# Binder design notes: a three-helix minibinder against a DUF3788 family protein

The target is a DUF3788 family protein from Phycisphaerales, and the sequence below may be one domain of it. The binder is an 81-residue minibinder. What follows is a structure prediction model's reading of each interface, structures and outcomes alike; nothing here was measured in a lab.

Target sequence: MSQMPQPTHTPWIDRFNTPSIDTLLEQYESHALTLAQNALKGLTEIVETEPAIEWKGLPWRWTCVYRAEGEPEPCVYLIPTPDWPSIAMPVPASVVEELLAKRSSSRYIKETLLHACQVGHIRWAEWSIQGRAQLSDVLGLAQGIINGQPV

Starting binder sequence: NEPYTPTEQEIKDLVKNHRKNLPESLSGVTDEEIRDAILALLPYSIKQLRIESGNPEYEFTKEIFPPFIMFLKKNIVKKLQ

Modelled complex:
Amino acid sequence: MSQMPQPTHTPWIDRFNTPSIDTLLEQYESHALTLAQNALKGLTEIVETEPAIEWKGLPWRWTCVYRAEGEPEPCVYLIPTPDWPSIAMPVPASVVEELLAKRSSSRYIKETLLHACQVGHIRWAEWSIQGRAQLSDVLGLAQGIINGQPV
Amino acid sequence: NEPYTPTEQEIKDLVKNHRKNLPESLSGVTDEEIRDAILALLPYSIKQLRIESGNPEYEFTKEIFPPFIMFLKKNIVKKLQ
Repeated sequence: MSQMPQPTHTPWIDRFNTPSIDTLLEQYESHALTLAQNALKGLTEIVETEPAIEWKGLPWRWTCVYRAEGEPEPCVYLIPTPDWPSIAMPVPASVVEELLAKRSSSRYIKETLLHACQVGHIRWAEWSIQGRAQLSDVLGLAQGIINGQPV
Repeated sequence: NEPYTPTEQEIKDLVKNHRKNLPESLSGVTDEEIRDAILALLPYSIKQLRIESGNPEYEFTKEIFPPFIMFLKKNIVKKLQ
């Protein structure tokens, strides 16, 4: 008996069918799913708006895009990349300088920012979230940048 | 959703940033070679992708520039090799 392989539907890459948030997160196994759900909840609380699901081309494809109320430019992105969720955000160069000067700043955060590509006055950073401590560090940075608190 | 091409200053910034992150084996690469690699990887040649994909609505826009910065970060060394 020969069974034909069934097509694998991957909502994240399907440009023509806008997925729900729940559909995007269904790809994750339990630990990664918990991290993605916590990231979604944490970012929604920080920005105080619901994300929009937008097609962002390569490599982000369908992405949860957060804009603070009244602001046209996105402030943070939750990207449902395969295996582990990713968070990306524009970080002002002045904030990078402050973080690098602080002895107490997270090494995980600082190492990414040191290598982040700077265009104009913005460092474009992306983190693959694989643990609760990593998520906590990134959410702390997002809170500081978005709500104007010292990091 | 208007078509977008990165500005000359944005390209200069990208060249500067990628140069500092190149492996030593590529230390001899010129700024012009880095610029050419960036431009070869940017989707302003989206016309070819439209033909290959069969999707005439494929557009490079300002809103997809941030993810393409990440795409460049992942691919530029391979392009220069």

## The site and the starting design

The target surface combined a greasy, aromatic patch with charged and polar edges. W60 and W124 lay at its centre, with P59, L58 and A125 nearby. The loop from C117 to G120 offered a small hydrophobic side chain, V119, and exposed backbone. Around these sat the basic residues R15, K56 and R67 and the acidic residues E54, E73 and E126.

The starting binder met this surface mainly with helices 1 and 3. In helix 1, E10, D13 and L14 packed against the target's V119, while N17 hydrogen-bonded to the backbone of Q118. In helix 3, P66, P67, I69 and M70 covered the tryptophans, E63 paired with the target's K56, and K73 reached the backbone of H115.

All mutations below are in the binder. Each mutant was compared with the parent, meaning the best design so far, and replaced it only if ranked better.

## 1. L14M, E57S and M70I

This mutant carried L14M in helix 1, E57S in a loop and M70I in helix 3. It fell far behind the parent in silico, a large predicted loss, and the parent was kept. Parent L14 packed on the target's V119, and M70 spanned P59, W60, W124, A125 and E126; E57 had no steady contact. The mutant's pose was too uncertain to read new contacts. Isoleucine is shorter than methionine, so it may have covered less of that broad patch, but the three mutations were not separated.

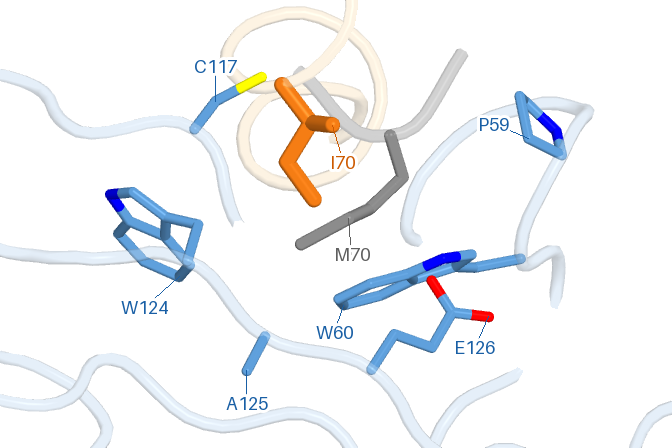
Close-up of M70I near the target's P59, W60, W124 and A125, with the old side chain in gray, the new one in orange and target residues in blue. In every panel, a dashed line is a polar contact in that particular model; the text counts only contacts that most of the models share.

## 2. N55P, F68I and M70F

N55P changed a loop, while F68I and M70F changed helix 3. The result was a large predicted loss, so the parent stayed. N55 had packed on the target's F16, F68 had only grazed L58, and M70 had covered the tryptophan patch. No trustworthy arrangement came out for the mutant. Phenylalanine is hydrophobic but more rigid than methionine, which may have suited the patch less well; the blame cannot be assigned to one mutation.

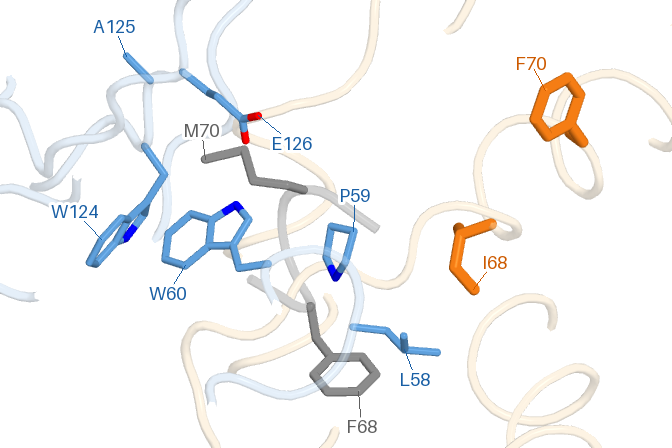
M70F and F68I, with the variant laid onto the earlier design's pose, beside the target's L58, W60 and W124.

## 3. N17Q, K20H and I69W

N17Q and K20H were placed in helix 1 and I69W in helix 3. Together they underperformed the parent by a wide margin in silico and were dropped. In the parent, N17 touched the target's C117 and Q118 and its side chain hydrogen-bonded to the Q118 backbone. K20 sat near R123, a like charge, and I69 packed on C117 and W124. The new contacts could not be resolved. Tryptophan is much bulkier than isoleucine, so crowding is one possible reason among the three mutations.

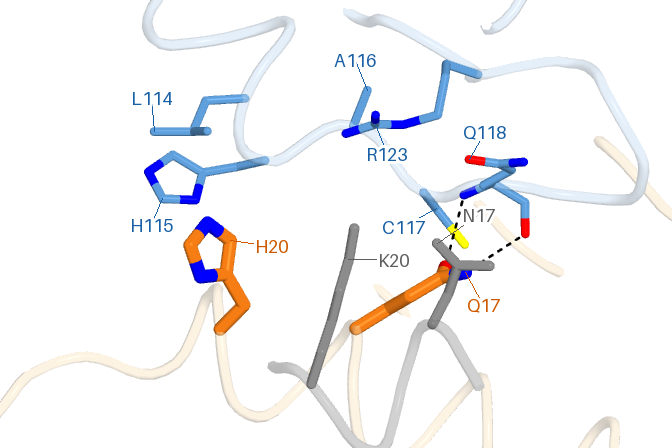
Close-up of N17Q and K20H, with the target's H115, C117, Q118 and R123 drawn.

## 4. P66Y, P67I and M70K

Three neighbours in helix 3 changed at once: P66Y, P67I and M70K. The mutant ranked far below the parent, which was retained. P66 had packed on the target's W60 and W124, P67 on K56 and W60, and M70 on both tryptophans and their surroundings. The model settled on no dependable pose for the mutant. Lysine brings a charge to a largely hydrophobic patch, a plausible cost, though the two proline replacements may have contributed too.

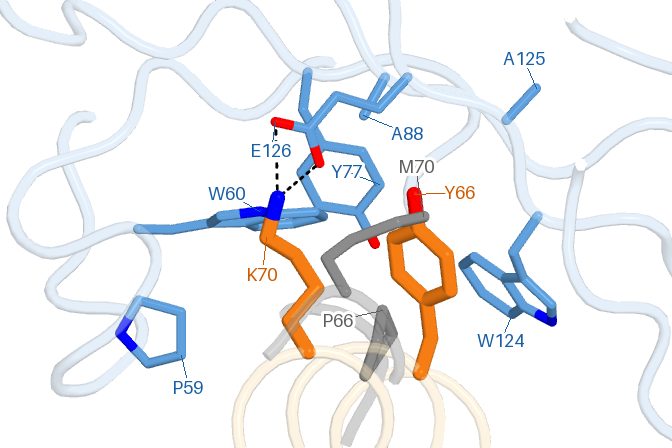
Close-up of M70K and P66Y against the target's P59, W60, Y77 and W124.

## 5. S45I and I51K

Both mutations, S45I and I51K, were in helix 2. The mutant came out level with the parent, so the parent was not replaced. Neither original residue had a steady target contact. I45 now packed on the target's L58, a match of two hydrophobic side chains, while K51 only brushed R15. Elsewhere, N21 gained a hydrogen bond to the H115 backbone and E52 reached R15 and W55, but Y58 lost R15, and I64 and P67 both lost K56. The gains and losses may have offset each other.

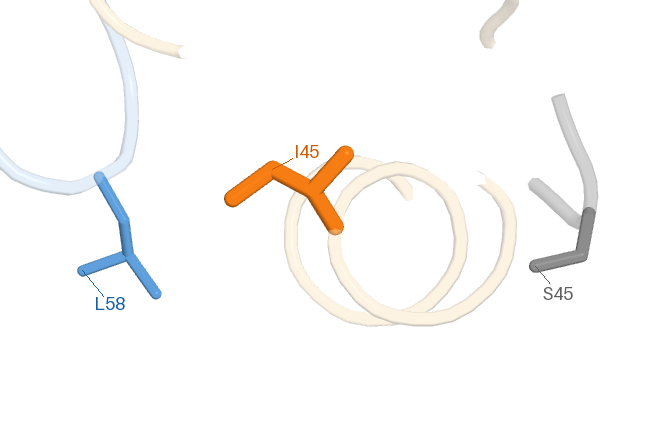
Close-up of S45I by the target's L58, with the old binder laid onto the new pose.

## 6. N17S and S45I

N17S altered helix 1, and S45I was tried again in helix 2. This pair far outperformed the parent in silico and became the new parent. S17 kept the hydrogen bond to the backbone of the target's Q118 and the packing on C117, but gave up packing on Q118. I45 again packed on L58. Nearby, H18 gained contact with C117, and N21 gained both packing on H115 and a hydrogen bond to its backbone. Serine is smaller than asparagine yet still polar, which may have let helix 1 settle closer. S45I had brought no net gain alongside I51K, but neither mutation was tested alone here.

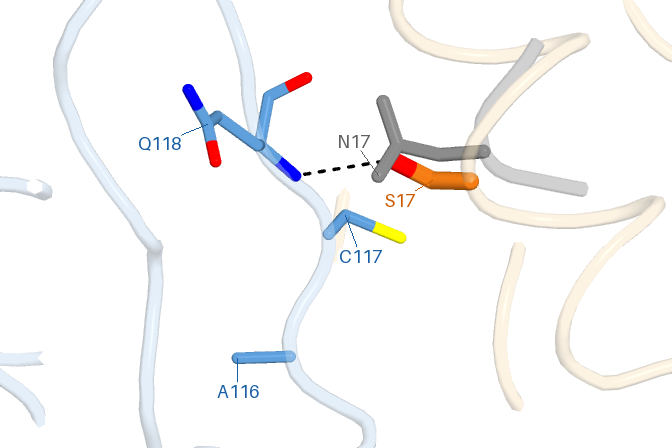
Close-up of N17S beside the target's A116, C117 and Q118.

## 7. I51K, E52D and I64D

I51K and E52D sat in helix 2, and I64D in helix 3. The mutant gave a plain predicted gain and was carried forward. In the parent, E52 packed on the target's L58 and formed a salt bridge with R61. D52 instead packed on R15 and W55, with a hydrogen bond to W55 and another from its own backbone to R15. I64 had packed on K56, a contact D64 did not keep, and residue 51 had no steady contact before or after. An acid beside the basic R15 is a favourable pairing of charges, which may be part of the gain; the three mutations were not separated.

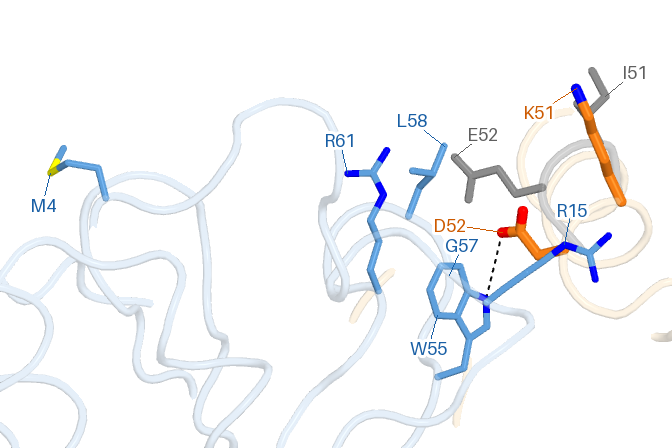
Close-up of E52D and I51K, with the target's R15, W55, L58 and R61 drawn.

## 8. N21Q and F60M

The mutations were N21Q in helix 1 and F60M in a loop. They produced a large predicted loss, leaving the parent in place. Yet Q21 kept both the packing on the target's H115 and the hydrogen bond to its backbone, and residue 60 had no steady target contact either way. The contacts do not explain this result.

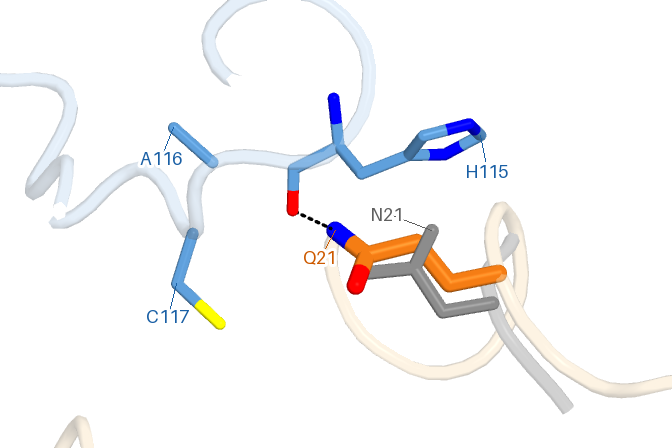
Close-up of N21Q near the target's H115, A116 and C117.

## 9. I45P and P66T

I45P was made in helix 2 and P66T in helix 3. The mutant ranked far worse than the parent and was set aside. I45 had made only slight contact with the target's L58, and P45 made none. T66 still packed on W60 and W124 and even added Y77, while K73 lost its hydrogen bond to the H115 backbone. Proline tends to disrupt helices, so I45P may have disturbed the binder's own fold, but P66T was changed at the same time.

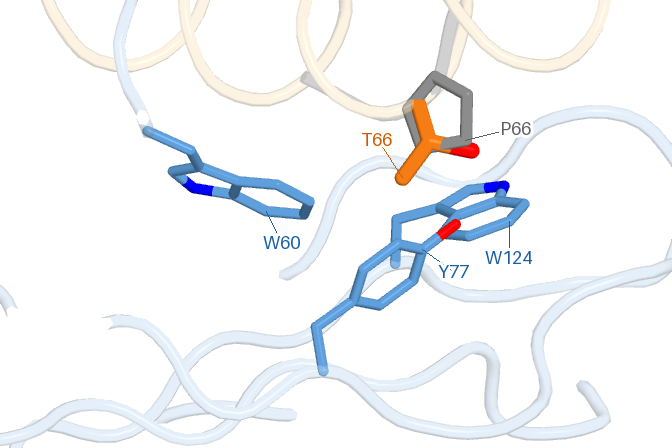
Close-up of P66T among the target's W60, Y77 and W124.

## 10. D13A and L14P

Adjacent residues in helix 1 were changed, D13A and L14P. In silico the mutant trailed the parent by a large margin and was not kept. D13 had packed on the target's V119 and hydrogen-bonded to the backbone of G120, and L14 had also packed on V119. The mutant's pose was not reliable enough to show what replaced them. Alanine's side chain cannot make that hydrogen bond and proline disfavours helix, so either mutation could have done the damage.

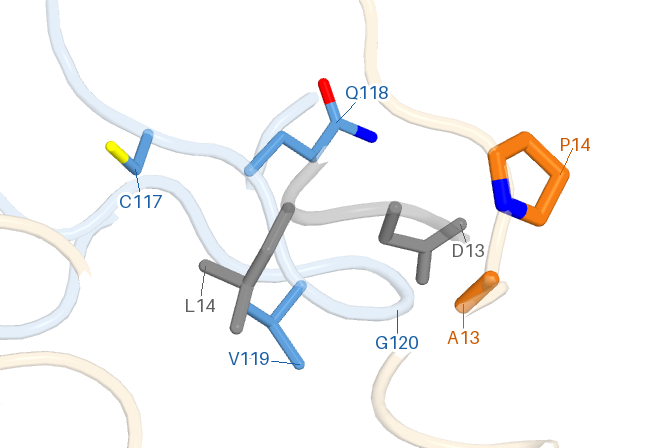
L14P and D13A, with the variant laid onto the earlier design's pose, facing the target's V119 and G120.

## 11. E10A and L49Y

E10A shortened a side chain in helix 1, and L49Y enlarged one in helix 2. A large predicted loss followed, and the parent stood. E10 had packed on the target's V119, whereas L49 had come only marginally close to G57. With the mutant's placement uncertain, its contacts cannot be compared. Alanine is much smaller than glutamate and would cover less of V119, but the bulkier, more polar tyrosine might equally be at fault.

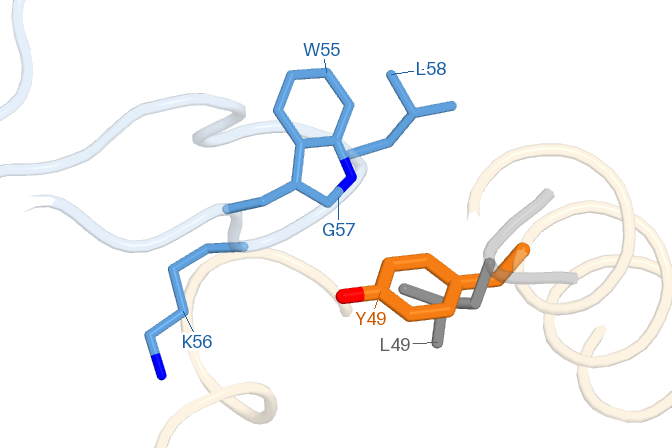
L49Y, with the variant laid onto the earlier design's pose, near the target's W55, K56, G57 and L58.

## 12. K51E and D52E

K51E and D52E were neighbours in helix 2. The model saw no real difference from the parent, which therefore remained. E52 kept the packing on the target's R15 and W55 and the hydrogen bond to W55. The backbone hydrogen bond to R15 passed from residue 52 to residue 51. Aspartate and glutamate carry the same charge, which fits the unchanged ranking.

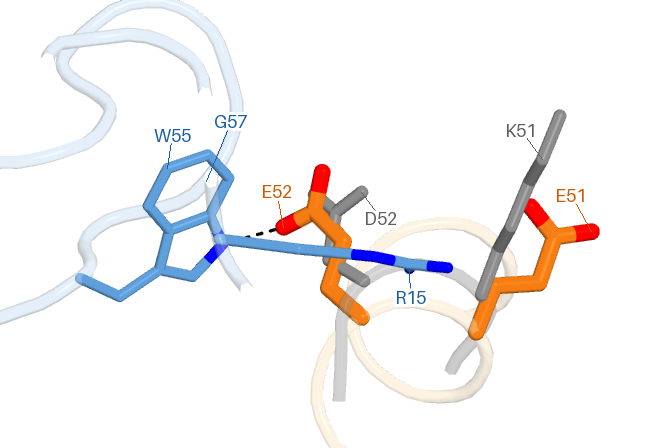
Close-up of D52E and K51E by the target's R15, W55 and G57.

## 13. G54S and K73L

G54S fell in a loop and K73L in helix 3. The mutant was predicted to be far worse, so neither mutation was adopted. G54 had no steady target contact, while K73 packed on the target's C117 and hydrogen-bonded to the backbone of H115. No firm pose was available for the mutant. Leucine's side chain cannot hydrogen-bond, which may account for some of the loss, though G54S was not ruled out.

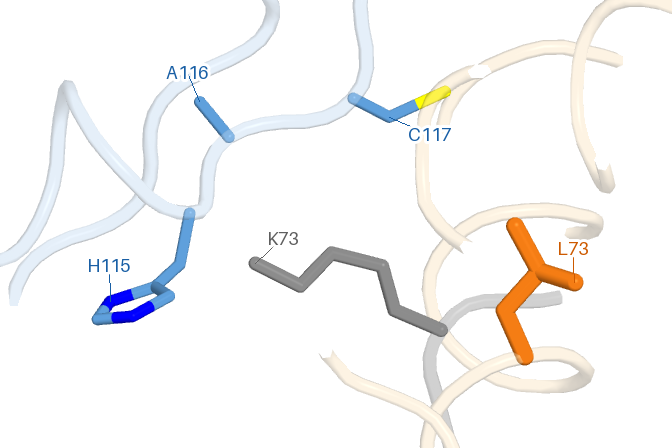
Close-up of K73L beside the target's H115, A116 and C117.

## 14. E10L and E63K

E10L changed helix 1 and E63K reversed a charge in helix 3. This was another large predicted loss, and the parent was unchanged. E10 had packed on the target's V119. E63 had formed salt bridges with K56 and R67, despite lying near the like-charged E54. The mutant's interface could not be placed with any certainty. Lysine would repel the two basic residues that glutamate attracted, a likely cost, but the share due to E10L is unknown.

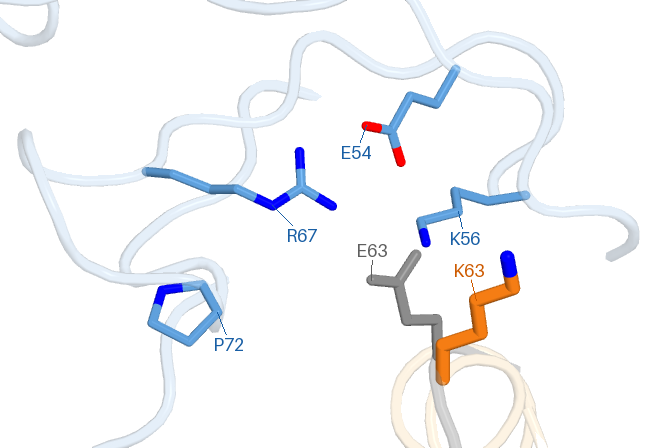
Close-up of E63K, with the target's E54, K56 and R67 drawn.

## 15. L14F, K62N and F65Y

L14F was in helix 1, with K62N and F65Y in helix 3. The combination underperformed the parent heavily in silico and went no further. L14 and F65 had both packed on the target's V119, and K62 had formed a salt bridge with E73. The mutant's contacts were left unresolved. Asparagine is uncharged and cannot replace that salt bridge, but the changes around V119 may have mattered as much.

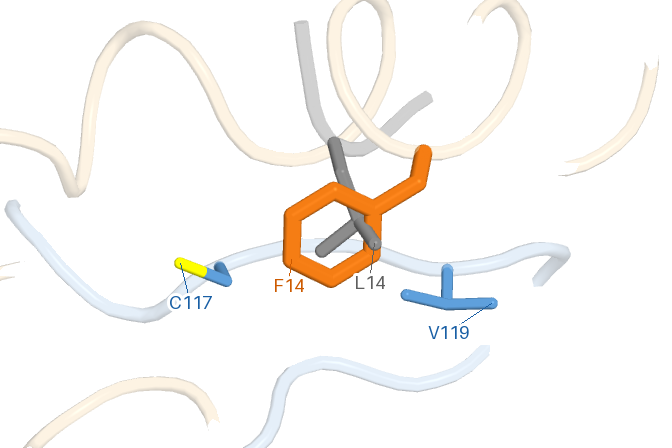
L14F, with the variant laid onto the earlier design's pose, next to the target's C117 and V119.

## 16. Q48L and D52Q

Both Q48L and D52Q lay in helix 2. The mutant was ranked far below the parent and discarded. L48 kept the packing on the target's L58. Q52, however, lost R15 and W55 and packed on L58 instead. S53 picked up a backbone hydrogen bond to R15, while K73 lost its hydrogen bond to the H115 backbone. Glutamine has no charge to offer R15, which may explain part of the loss.

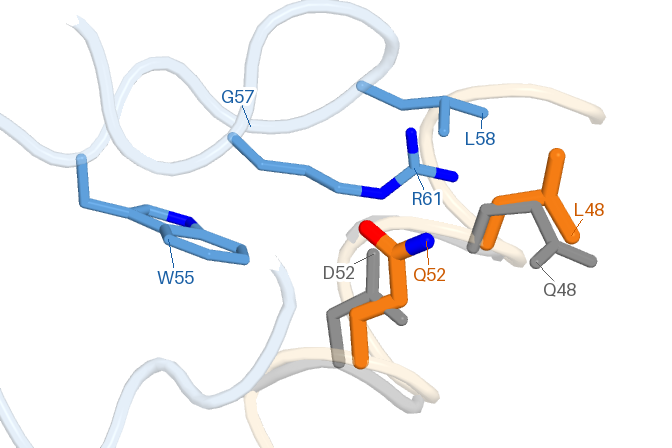
Close-up of D52Q and Q48L, with the old binder laid onto the new pose, near the target's W55, L58 and R61.

## 17. L14K, D52I and P67K

One mutation was made in each helix: L14K, D52I and P67K. The predicted loss was large, and the parent was kept. L14 had packed on the target's V119, D52 had contacted R15 and W55, and P67 had packed on W60. The model offered no pose firm enough to interpret. Two hydrophobic contacts were given a charge and an acid was made neutral, so the chemistry was poorly matched throughout, with no way to rank the three.

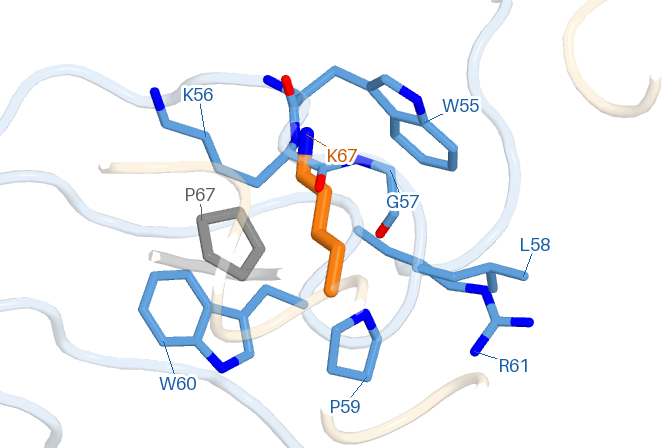
P67K, with the variant laid onto the earlier design's pose, near the target's K56, L58, P59 and W60.

## 18. K47Q and E57K

K47Q was in helix 2 and E57K in a loop. The mutant outperformed the parent in silico by a plain margin and became the parent. Neither position had a steady target contact before or after, so the contacts do not explain the gain.

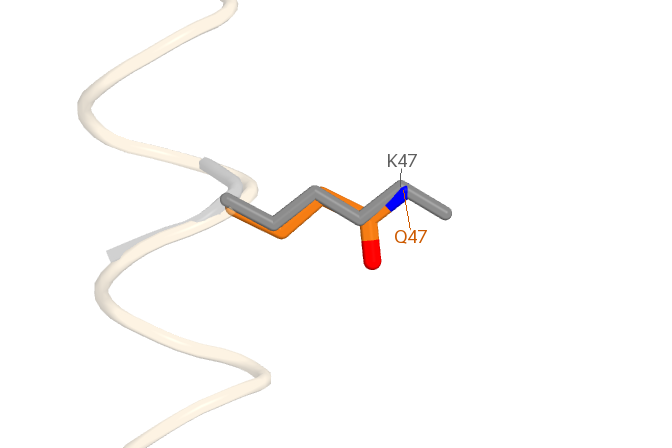
Close-up of K47Q, where no target residue is close enough to be drawn.

## 19. D52P and P67F

D52P was placed in helix 2 and P67F in helix 3. The mutant ranked far worse than the parent, which was left unaltered. P52 still packed on the target's R15 and W55 but lost both hydrogen bonds. F67 extended its packing from W60 to K56 and Y77, and L49 gained K56, while P66 lost W60. More aromatic contact did not bring a better ranking. Proline has no acidic group for R15, one possible reason for the loss.

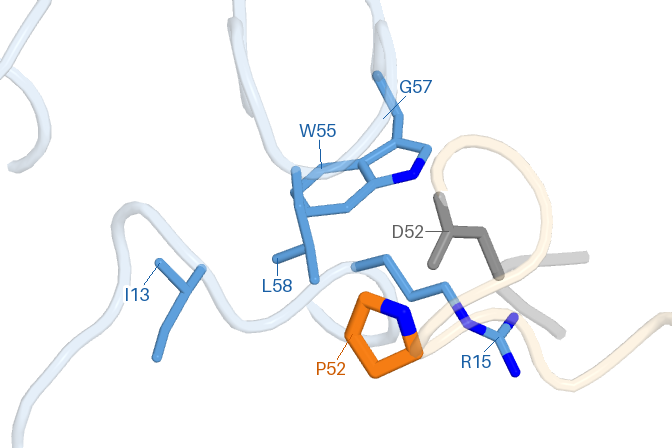
Close-up of D52P beside the target's R15, W55, G57 and L58.

## The final design

The best design overall was the mutant from trial 18. It carried N17S, S45I, K47Q, I51K, E52D, E57K and I64D, and was predicted to be far better than the start, with a confident interface.

Final binder sequence: NEPYTPTEQEIKDLVKSHRKNLPESLSGVTDEEIRDAILALLPYIIQQLRKDSGNPKYEFTKEDFPPFIMFLKKNIVKKLQ

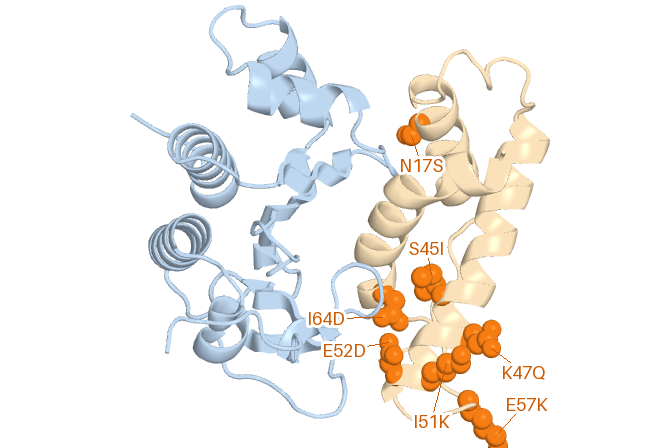
The whole final complex, with the target in pale blue, the binder in pale orange and the side chains that differ from the start as orange spheres.

## What this target wants from a binder

The predictions favor a compact hydrophobic core on helix 3, set against the target's W60 and W124. P66, P67, I69 and M70 carried it. Every replacement tried there, whether larger, smaller or charged, came in a mutant that ranked far worse, although always with other mutations. Keeping these residues is the safer choice, and extra aromatic contact is not a goal in itself.

Helix 1 needs to fit closely along the C117 to G120 loop. L14 suits V119, and methionine, phenylalanine, lysine and proline all appeared there only in losing mutants. E10 and D13 also belong to this contact. At position 17, a small polar residue that can hydrogen-bond to the Q118 backbone looks favorable: serine was part of a large gain, glutamine part of a large loss. N21 is best left alone, though the contacts do not show why.

At position 52, the predictions favor an acid facing R15 and W55. Aspartate and glutamate ranked alike when compared, while glutamine, isoleucine and proline all came in losing mutants. E63 similarly suits K56 and R67, and K73 suits the H115 backbone; reversing the first charge or making the second residue greasy accompanied large losses.

Helix 2 leaves more freedom elsewhere. Position 45 accepted isoleucine near L58 but fared badly with proline, and position 51 tolerated lysine or glutamate. Changes away from the interface can matter too, as K47Q and E57K suggest, so a contact map alone is an incomplete guide. Above all, the predictions advise against charges in the tryptophan patch and prolines newly placed in helices 1 and 2.